The target is the N-terminal domain of a Bc2l-C-type protein from Pseudomonadota, and the binder is a helical, 64-residue minibinder.

Target sequence: MATVFASIDPHALPLQTSSQNYVDIPGLALNISEFSNSPGLTALITLNVPAPYASGNNFPGGNFIITTNLGEQLAFGVFTYSNKSPEAYGRMPLTLIAGYSLASNVSIIKAQWSNIRGSTVHIDSYAAISAVIQNGNLV

Starting design: SLKEQLMMADDILENQIKTSKNIKNKPELQNELDKDFDELMDDEDLTEEDIMKFVEKYLAIIQQ

Predicted structure:
Amino acid sequence: MATVFASIDPHALPLQTSSQNYVDIPGLALNISEFSNSPGLTALITLNVPAPYASGNNFPGGNFIITTNLGEQLAFGVFTYSNKSPEAYGRMPLTLIAGYSLASNVSIIKAQWSNIRGSTVHIDSYAAISAVIQNGNLV
Amino acid sequence: SLKEQLMMADDILENQIKTSKNIKNKPELQNELDKDFDELMDDEDLTEEDIMKFVEKYLAIIQQ
Repeated sequence: MATVFASIDPHALPLQTSSQNYVDIPGLALNISEFSNSPGLTALITLNVPAPYASGNNFPGGNFIITTNLGEQLAFGVFTYSNKSPEAYGRMPLTLIAGYSLASNVSIIKAQWSNIRGSTVHIDSYAAISAVIQNGNLV
Repeated sequence: SLKEQLMMADDILENQIKTSKNIKNKPELQNELDKDFDELMDDEDLTEEDIMKFVEKYLAIIQQ
């Protein structure tokens, strides 16, 4: 059993994106190349973004995925505000969990994000992605 | 509410467009999606049928 872990500490600079396309969240990538092509290994993946928010004037929100360097979407999550132009941005905690068989030629598991409806999505606090690598099949 | 259902439908369709391998004009399609969403959100007589037609339109495009 092995654990890989990556986190962001935006104390120096907050992260944000207005991209309509999924782009990497800086710092939220796991190098799993040593487990590539390993039939019988399974990754249990957790993305935790405890305090994201989105700004905008058209029901702002943000899309989040767990993906691989092969472009496989393993998990998807979203938050949106129910007000068109929120005057205050409550934090919208988000956790994604995925299981992944390591029988493929995957070397990177990572988090990506994108905007919704022209919004800007923000992470200005702790966030992390982790994987527990273990023997066995997904249950 | 119907407006919450429409927002969820839009959120899901945006993800499907962004992850599709078959769509050549993703920015143009997303702009069209946003325009249709804005029209439906401003509609005082929004119905479940309107939301279903919206979803069916974009699912058909995504599957091509």

The target's site combines strand residues, including Phe76, Val78, Thr80, Ser114 and Asn115, with loop residues, including Gln20, Tyr22, Asn58, Phe59, Gln73, Lys84, Ile116 and Arg117. Every verdict on binding, like every structure, is computed rather than measured. Each trial changes binder residues in the baseline, the best design so far, and is compared with it.

Q: Trial 1 applies D10Q+N15H to helix 1. What happens?

A: Predicted binding is weaker, so the starting design remains the baseline. His15 keeps Asn15's hydrogen bonds to target Tyr22 and Gln73 and its contact with Phe76. Gln10 replaces Asp10's salt bridge to target Arg117 with a hydrogen bond and packing. The lost charge pair is a plausible cause, though neither change is tested alone.

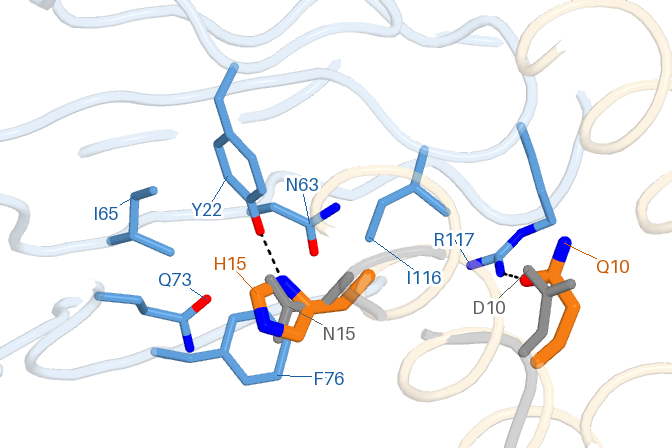
D10Q+N15H near target Tyr22, Gln73, Phe76 and Arg117, with old side chains gray, new ones orange and target residues blue. Only one of the repeated predictions is pictured each time, with dashes for its possible hydrogen bonds; the discussion ignores those that don't recur across predictions.

Q: Trial 2 makes D11H in helix 1. How does it fare?

A: It underperforms in silico and is dropped. Asp11 lies against target Val78 and forms a salt bridge with Arg117, which histidine cannot replace. That probably matters, although the variant cannot be placed reliably.

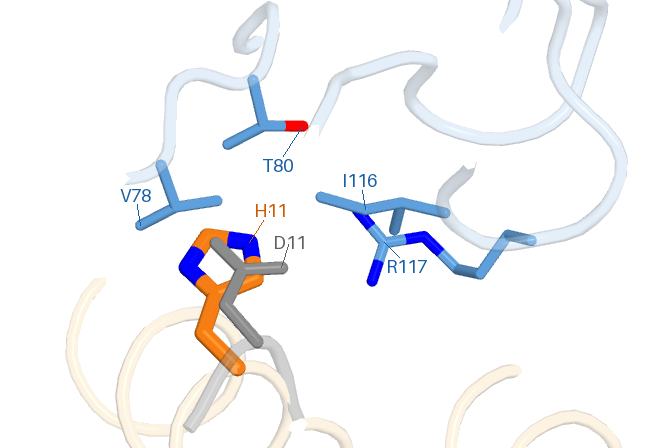
D11H with target Val78, Thr80 and Arg117.

Q: What does D38K, in helix 2, do in trial 3?

A: It is predicted to be harmful and is discarded. Asp38 hydrogen-bonds to target Asn58, whereas Lys38 loses that bond and brings positive charge near target Lys84. These costs seem to outweigh new contacts from binder Asp34 to Arg117 and binder Asp42 to Lys84.

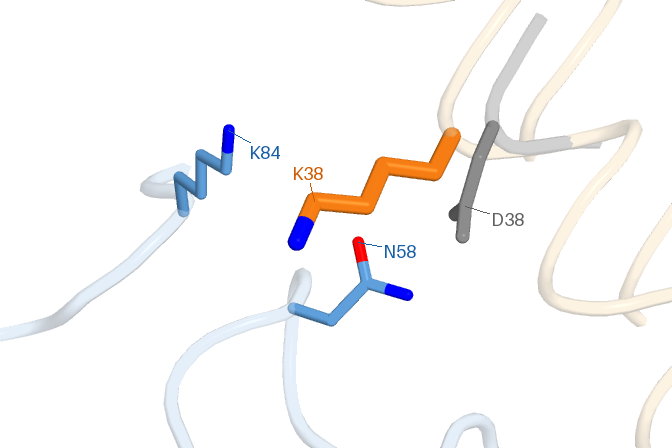
D38K with target Asn58 and Lys84.

Q: Trial 4 tries K18E in helix 1. What is the result?

A: Predicted binding is sharply reduced, and Lys18 stays. The lysine rests against target Gln20, Tyr22 and Ser114, hydrogen-bonding to Ser114 and the backbones of Gln20 and Asn115. Glutamate is shorter and cannot donate such bonds, a likely explanation, though its placement is uncertain.

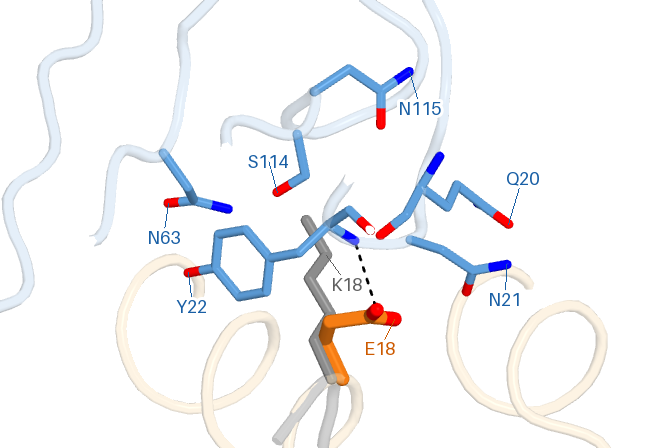
K18E with target Gln20, Tyr22, Ser114 and Asn115.

Q: How does E14I+K18Q, in helix 1, perform in trial 5?

A: The pair is predicted to be very damaging and is rejected. Glu14 contacts target Ile116, and Lys18 supplies the bonds around target Ser114. No dependable structure shows what replaces them. Trial 4 makes the missing lysine a suspect, but Ile14 may contribute.

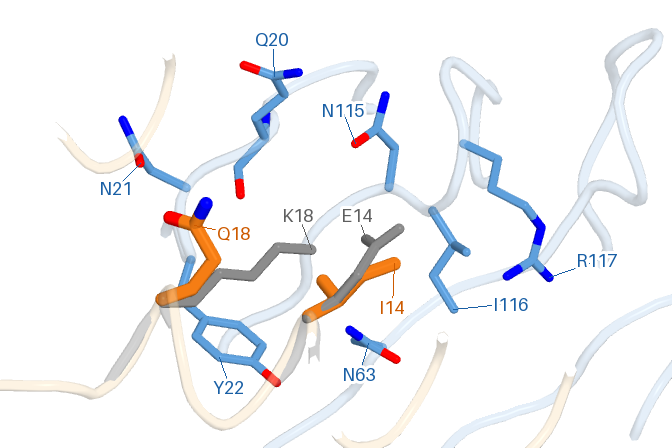
E14I+K18Q laid onto the earlier design's pose, with target Gln20, Tyr22, Asn115 and Ile116.

Q: Trial 6 introduces L59M in helix 3. What follows?

A: Predicted binding is essentially unchanged, and the baseline stands. Neither leucine nor methionine touches the target consistently, so this hydrophobic swap presumably leaves the interface alone.

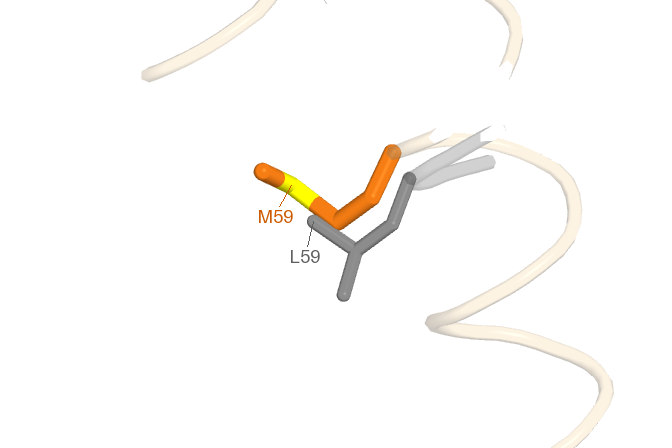
L59M, with no target residue close enough to draw.

Q: Trial 7 combines K18S in helix 1 with N31H in helix 2. How do they do?

A: Together they underperform in silico and are set aside. Asn31 only grazes target Gln20, while serine is probably too short to reach Lys18's partners. The arrangement is unresolved, and the two effects cannot be separated.

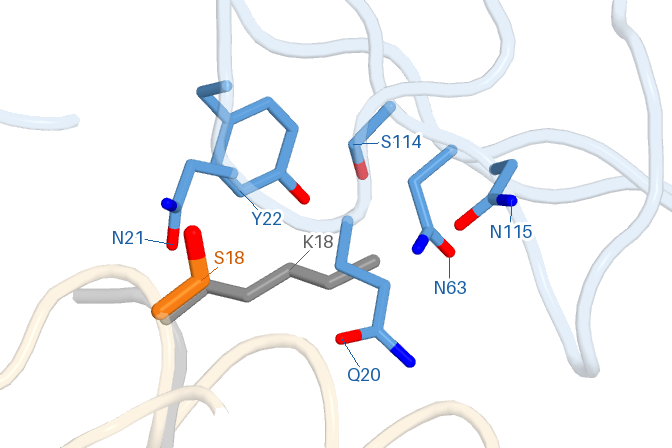
K18S with target Gln20, Tyr22, Ser114 and Asn115.

Q: What comes of Q30H+F37M, in helix 2, in trial 8?

A: Predicted binding is reduced, so neither is kept. Gln30 merely brushes target Gln20, but Phe37 nestles against target Phe59 and Arg117. Losing that ring may be the cost, although the pair yields no trustworthy structure.

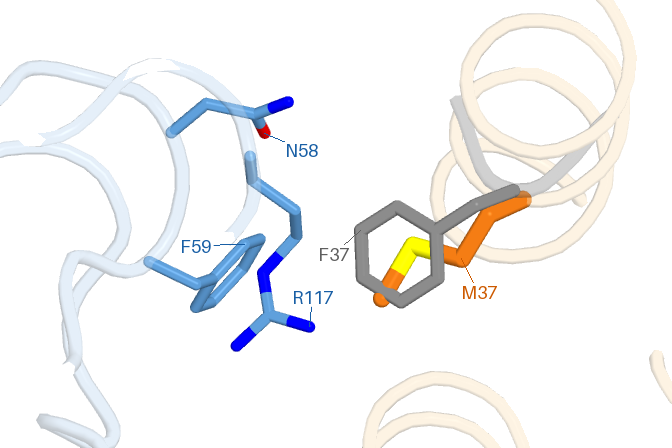
F37M with target Asn58, Phe59 and Arg117.

Q: Trial 9 makes F37T alone. What is the effect?

A: Predicted binding is much weaker, and Phe37 stays. Small, polar threonine probably cannot cover target Phe59 and Arg117 as a flat aromatic ring does. Its own contacts are uncertain.

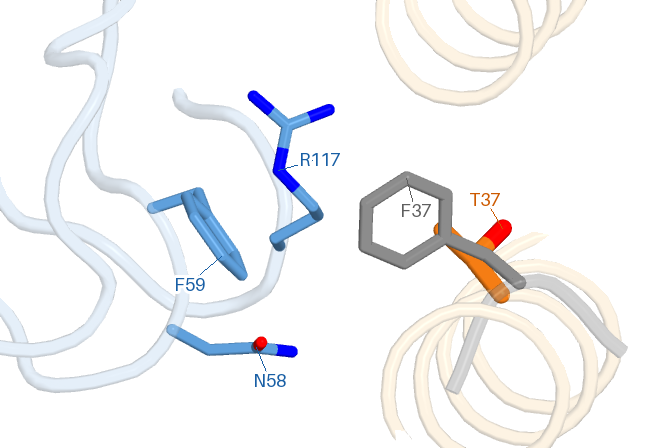
F37T with target Asn58, Phe59 and Arg117.

Q: And F37M+M41W, in helix 2, in trial 10?

A: This is predicted to be harmful and is not adopted. Binder Phe37 and Met41 both lean on target Phe59. A larger ring at position 41 apparently does not make up for removing the one at 37, and may itself fit poorly. The modelled position is too doubtful to tell.

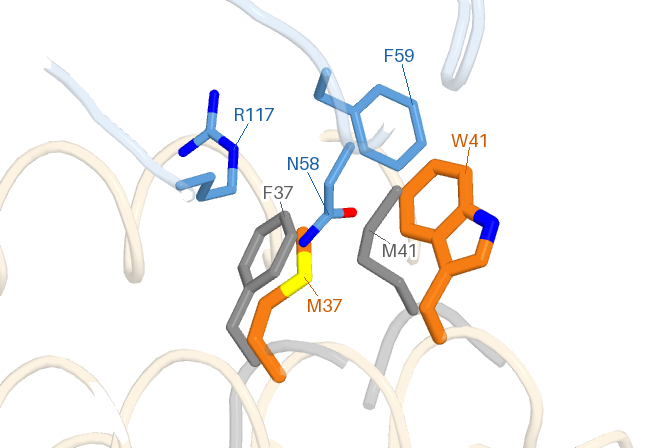
F37M+M41W with target Asn58, Phe59 and Arg117.

Q: Trial 11 tests D34S in helix 2. How does it compare?

A: It is predicted to be tolerated, with no gain to carry forward. Asp34 only skims target Gln20 and Arg117, and Ser34 makes no lasting contact, so little seems to be at stake.

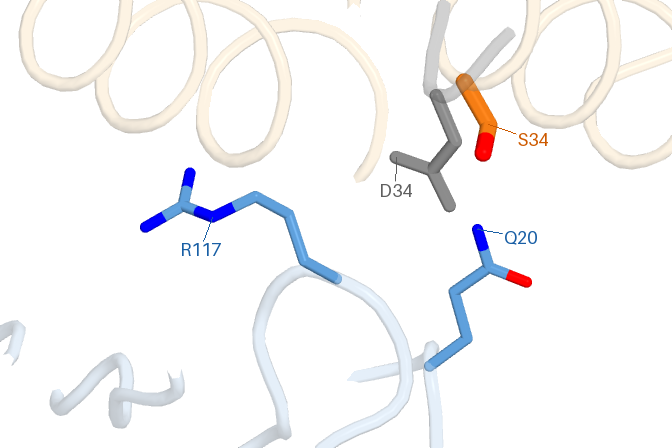
D34S with target Gln20 and Arg117.

Q: What does N15S, in helix 1, bring in trial 12?

A: The variant underperforms in silico and is dropped. Asn15 hydrogen-bonds to target Tyr22 and Gln73 and touches Phe76. Serine is polar too but may be too short to span them, an inference made without a reliable structure.

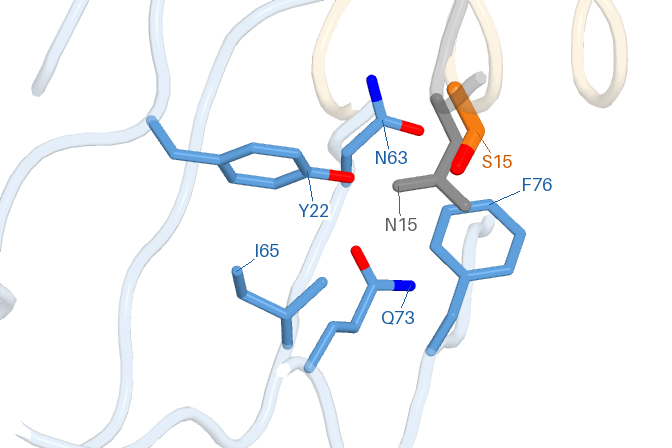
N15S with target Tyr22, Gln73 and Phe76.

Q: Trial 13 makes M7I in helix 1. What happens?

A: Predicted binding is improved, and M7I joins the baseline. Met7 contacts target Phe59, while Ile7 meets both Phe59 and Thr80. Binder Asp11 also gains a hydrogen bond to Thr80. The branched, less flexible side chain may seat this end of the helix more snugly.

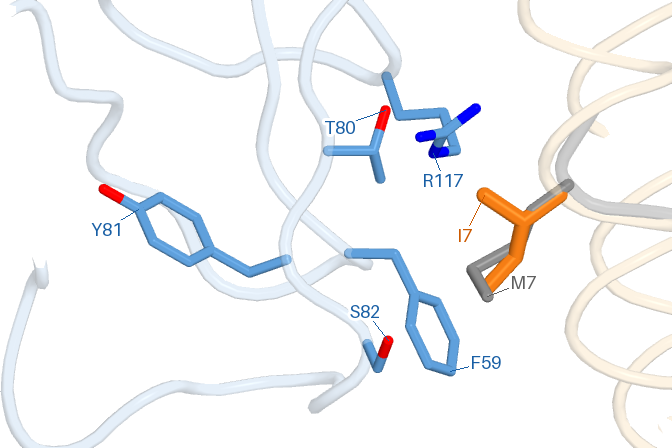
M7I with target Phe59, Thr80 and Ser82.

Q: How does K18V fare in trial 14?

A: It is predicted to be severely damaging and is rejected. Valine's side chain cannot make Lys18's hydrogen bonds to target Ser114 and the Asn115 backbone, and its placement is unclear. Acidic, neutral polar and hydrophobic replacements have all accompanied losses, suggesting a need for lysine's reach and charged amino group.

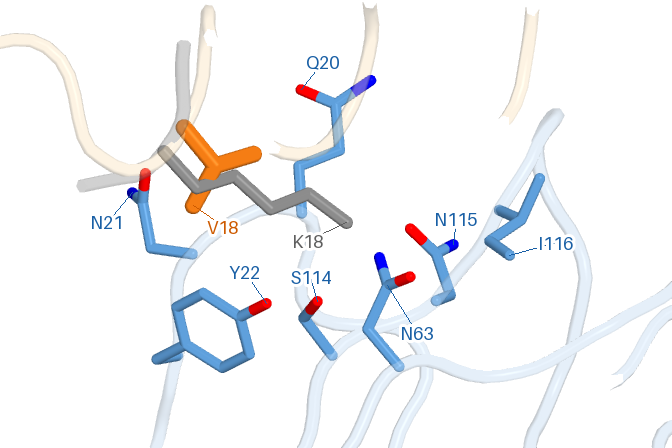
K18V with target Tyr22, Ser114 and Asn115.

Q: Trial 15 pairs D11E in helix 1 with Q30I in helix 2. What results?

A: Predicted binding is weaker, and neither is retained. Glu11 preserves Asp11's contacts with target Val78, Thr80 and Ile116 but loses the Arg117 salt bridge. Ile30, like Gln30, hardly reaches target Gln20. Other contacts shift, with binder Ile7 leaving target Phe59. Aspartate's length may matter alongside its charge, though D11E is not isolated.

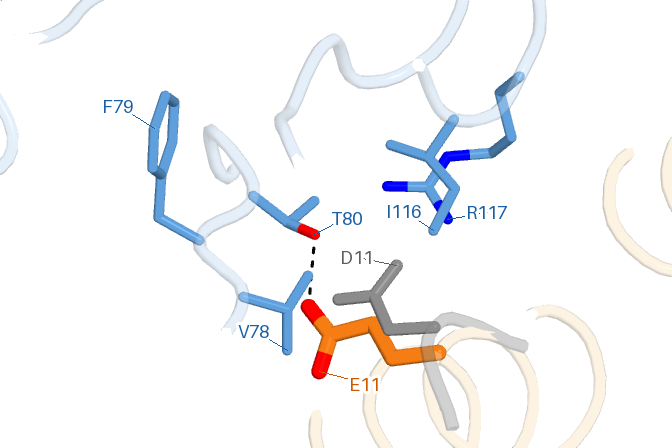
D11E with target Val78, Thr80, Ile116 and Arg117.

Q: What does P27I, in helix 2, do in trial 16?

A: It outperforms the baseline in silico and is carried forward with M7I. Pro27 has no persistent target contact, but Ile27 settles against target Gln20. Binder Gln30 and Asn31 gain hydrogen bonds to Gln20, and binder Asp34 meets target Arg117. Closer engagement of helix 2 seems to outweigh binder Glu14's lost bond to the Arg117 backbone.

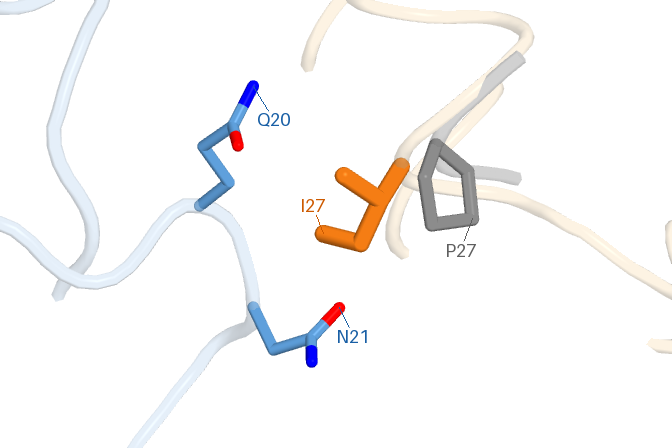
P27I with target Gln20 and Asn21.

Q: Trial 17 applies E14L+N15H to helix 1. How does it turn out?

A: The pair is predicted to be advantageous, and both enter the baseline. Leu14 keeps Glu14's contact with target Ile116, offering a more hydrophobic partner. His15 retains the bonds to target Tyr22 and Gln73 and the Phe76 contact, and adds packing against Tyr22, while binder Lys18 stops resting on target Gln20. Neither change earns sole credit, but histidine's presence here strengthens the suspicion against D10Q in trial 1.

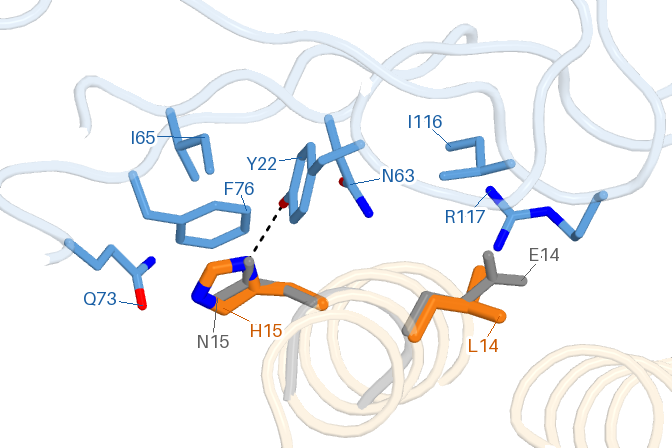
E14L+N15H with target Tyr22, Gln73, Phe76 and Ile116.

Q: What is the effect of Q30E, in helix 2, in trial 18?

A: Predicted binding is reduced, so Gln30 stays. Glu30 still bonds to target Gln20, but no longer to its backbone, perhaps because it lacks glutamine's amide donor. Binder Lys18 gains a bond to that backbone and loses its bond to target Ser114, possibly a poor exchange.

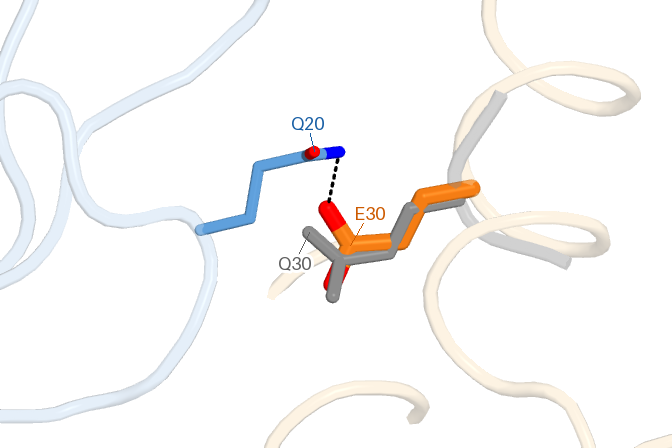
Q30E with target Gln20.

The best design comes from trial 17 and carries M7I+E14L+N15H+P27I. Its predicted binding is far stronger than the starting design's, and its interface is modelled with confidence.

Final design: SLKEQLIMADDILLHQIKTSKNIKNKIELQNELDKDFDELMDDEDLTEEDIMKFVEKYLAIIQQ

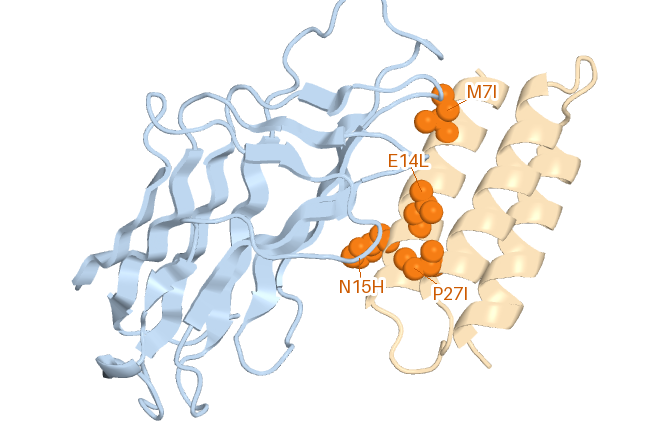
The final complex, with the target pale blue, the binder pale orange and side chains that differ from the start as orange spheres.

On helix 1, the predictions favor isoleucine at 7 against target Phe59 and Thr80, and aspartates at 10 and 11 paired with target Arg117. They favor leucine at 14 beside target Ile116 together with histidine at 15 among target Tyr22, Gln73 and Phe76. Lysine at 18, bonding to target Ser114 and the Asn115 backbone, appears especially important.

On helix 2, they favor isoleucine at 27, with the amides of Gln30 and Asn31, around target Gln20. Binder Phe37 and Met41 cover target Phe59, and binder Asp38 bonds to target Asn58. Binder positions 34 and 59 tolerate the swaps tried.

The predictions argue against replacing Lys18 or Phe37, giving up the Arg117 salt bridges, shortening position 15 to serine, making position 30 acidic, or placing a positive charge at 38 near target Lys84.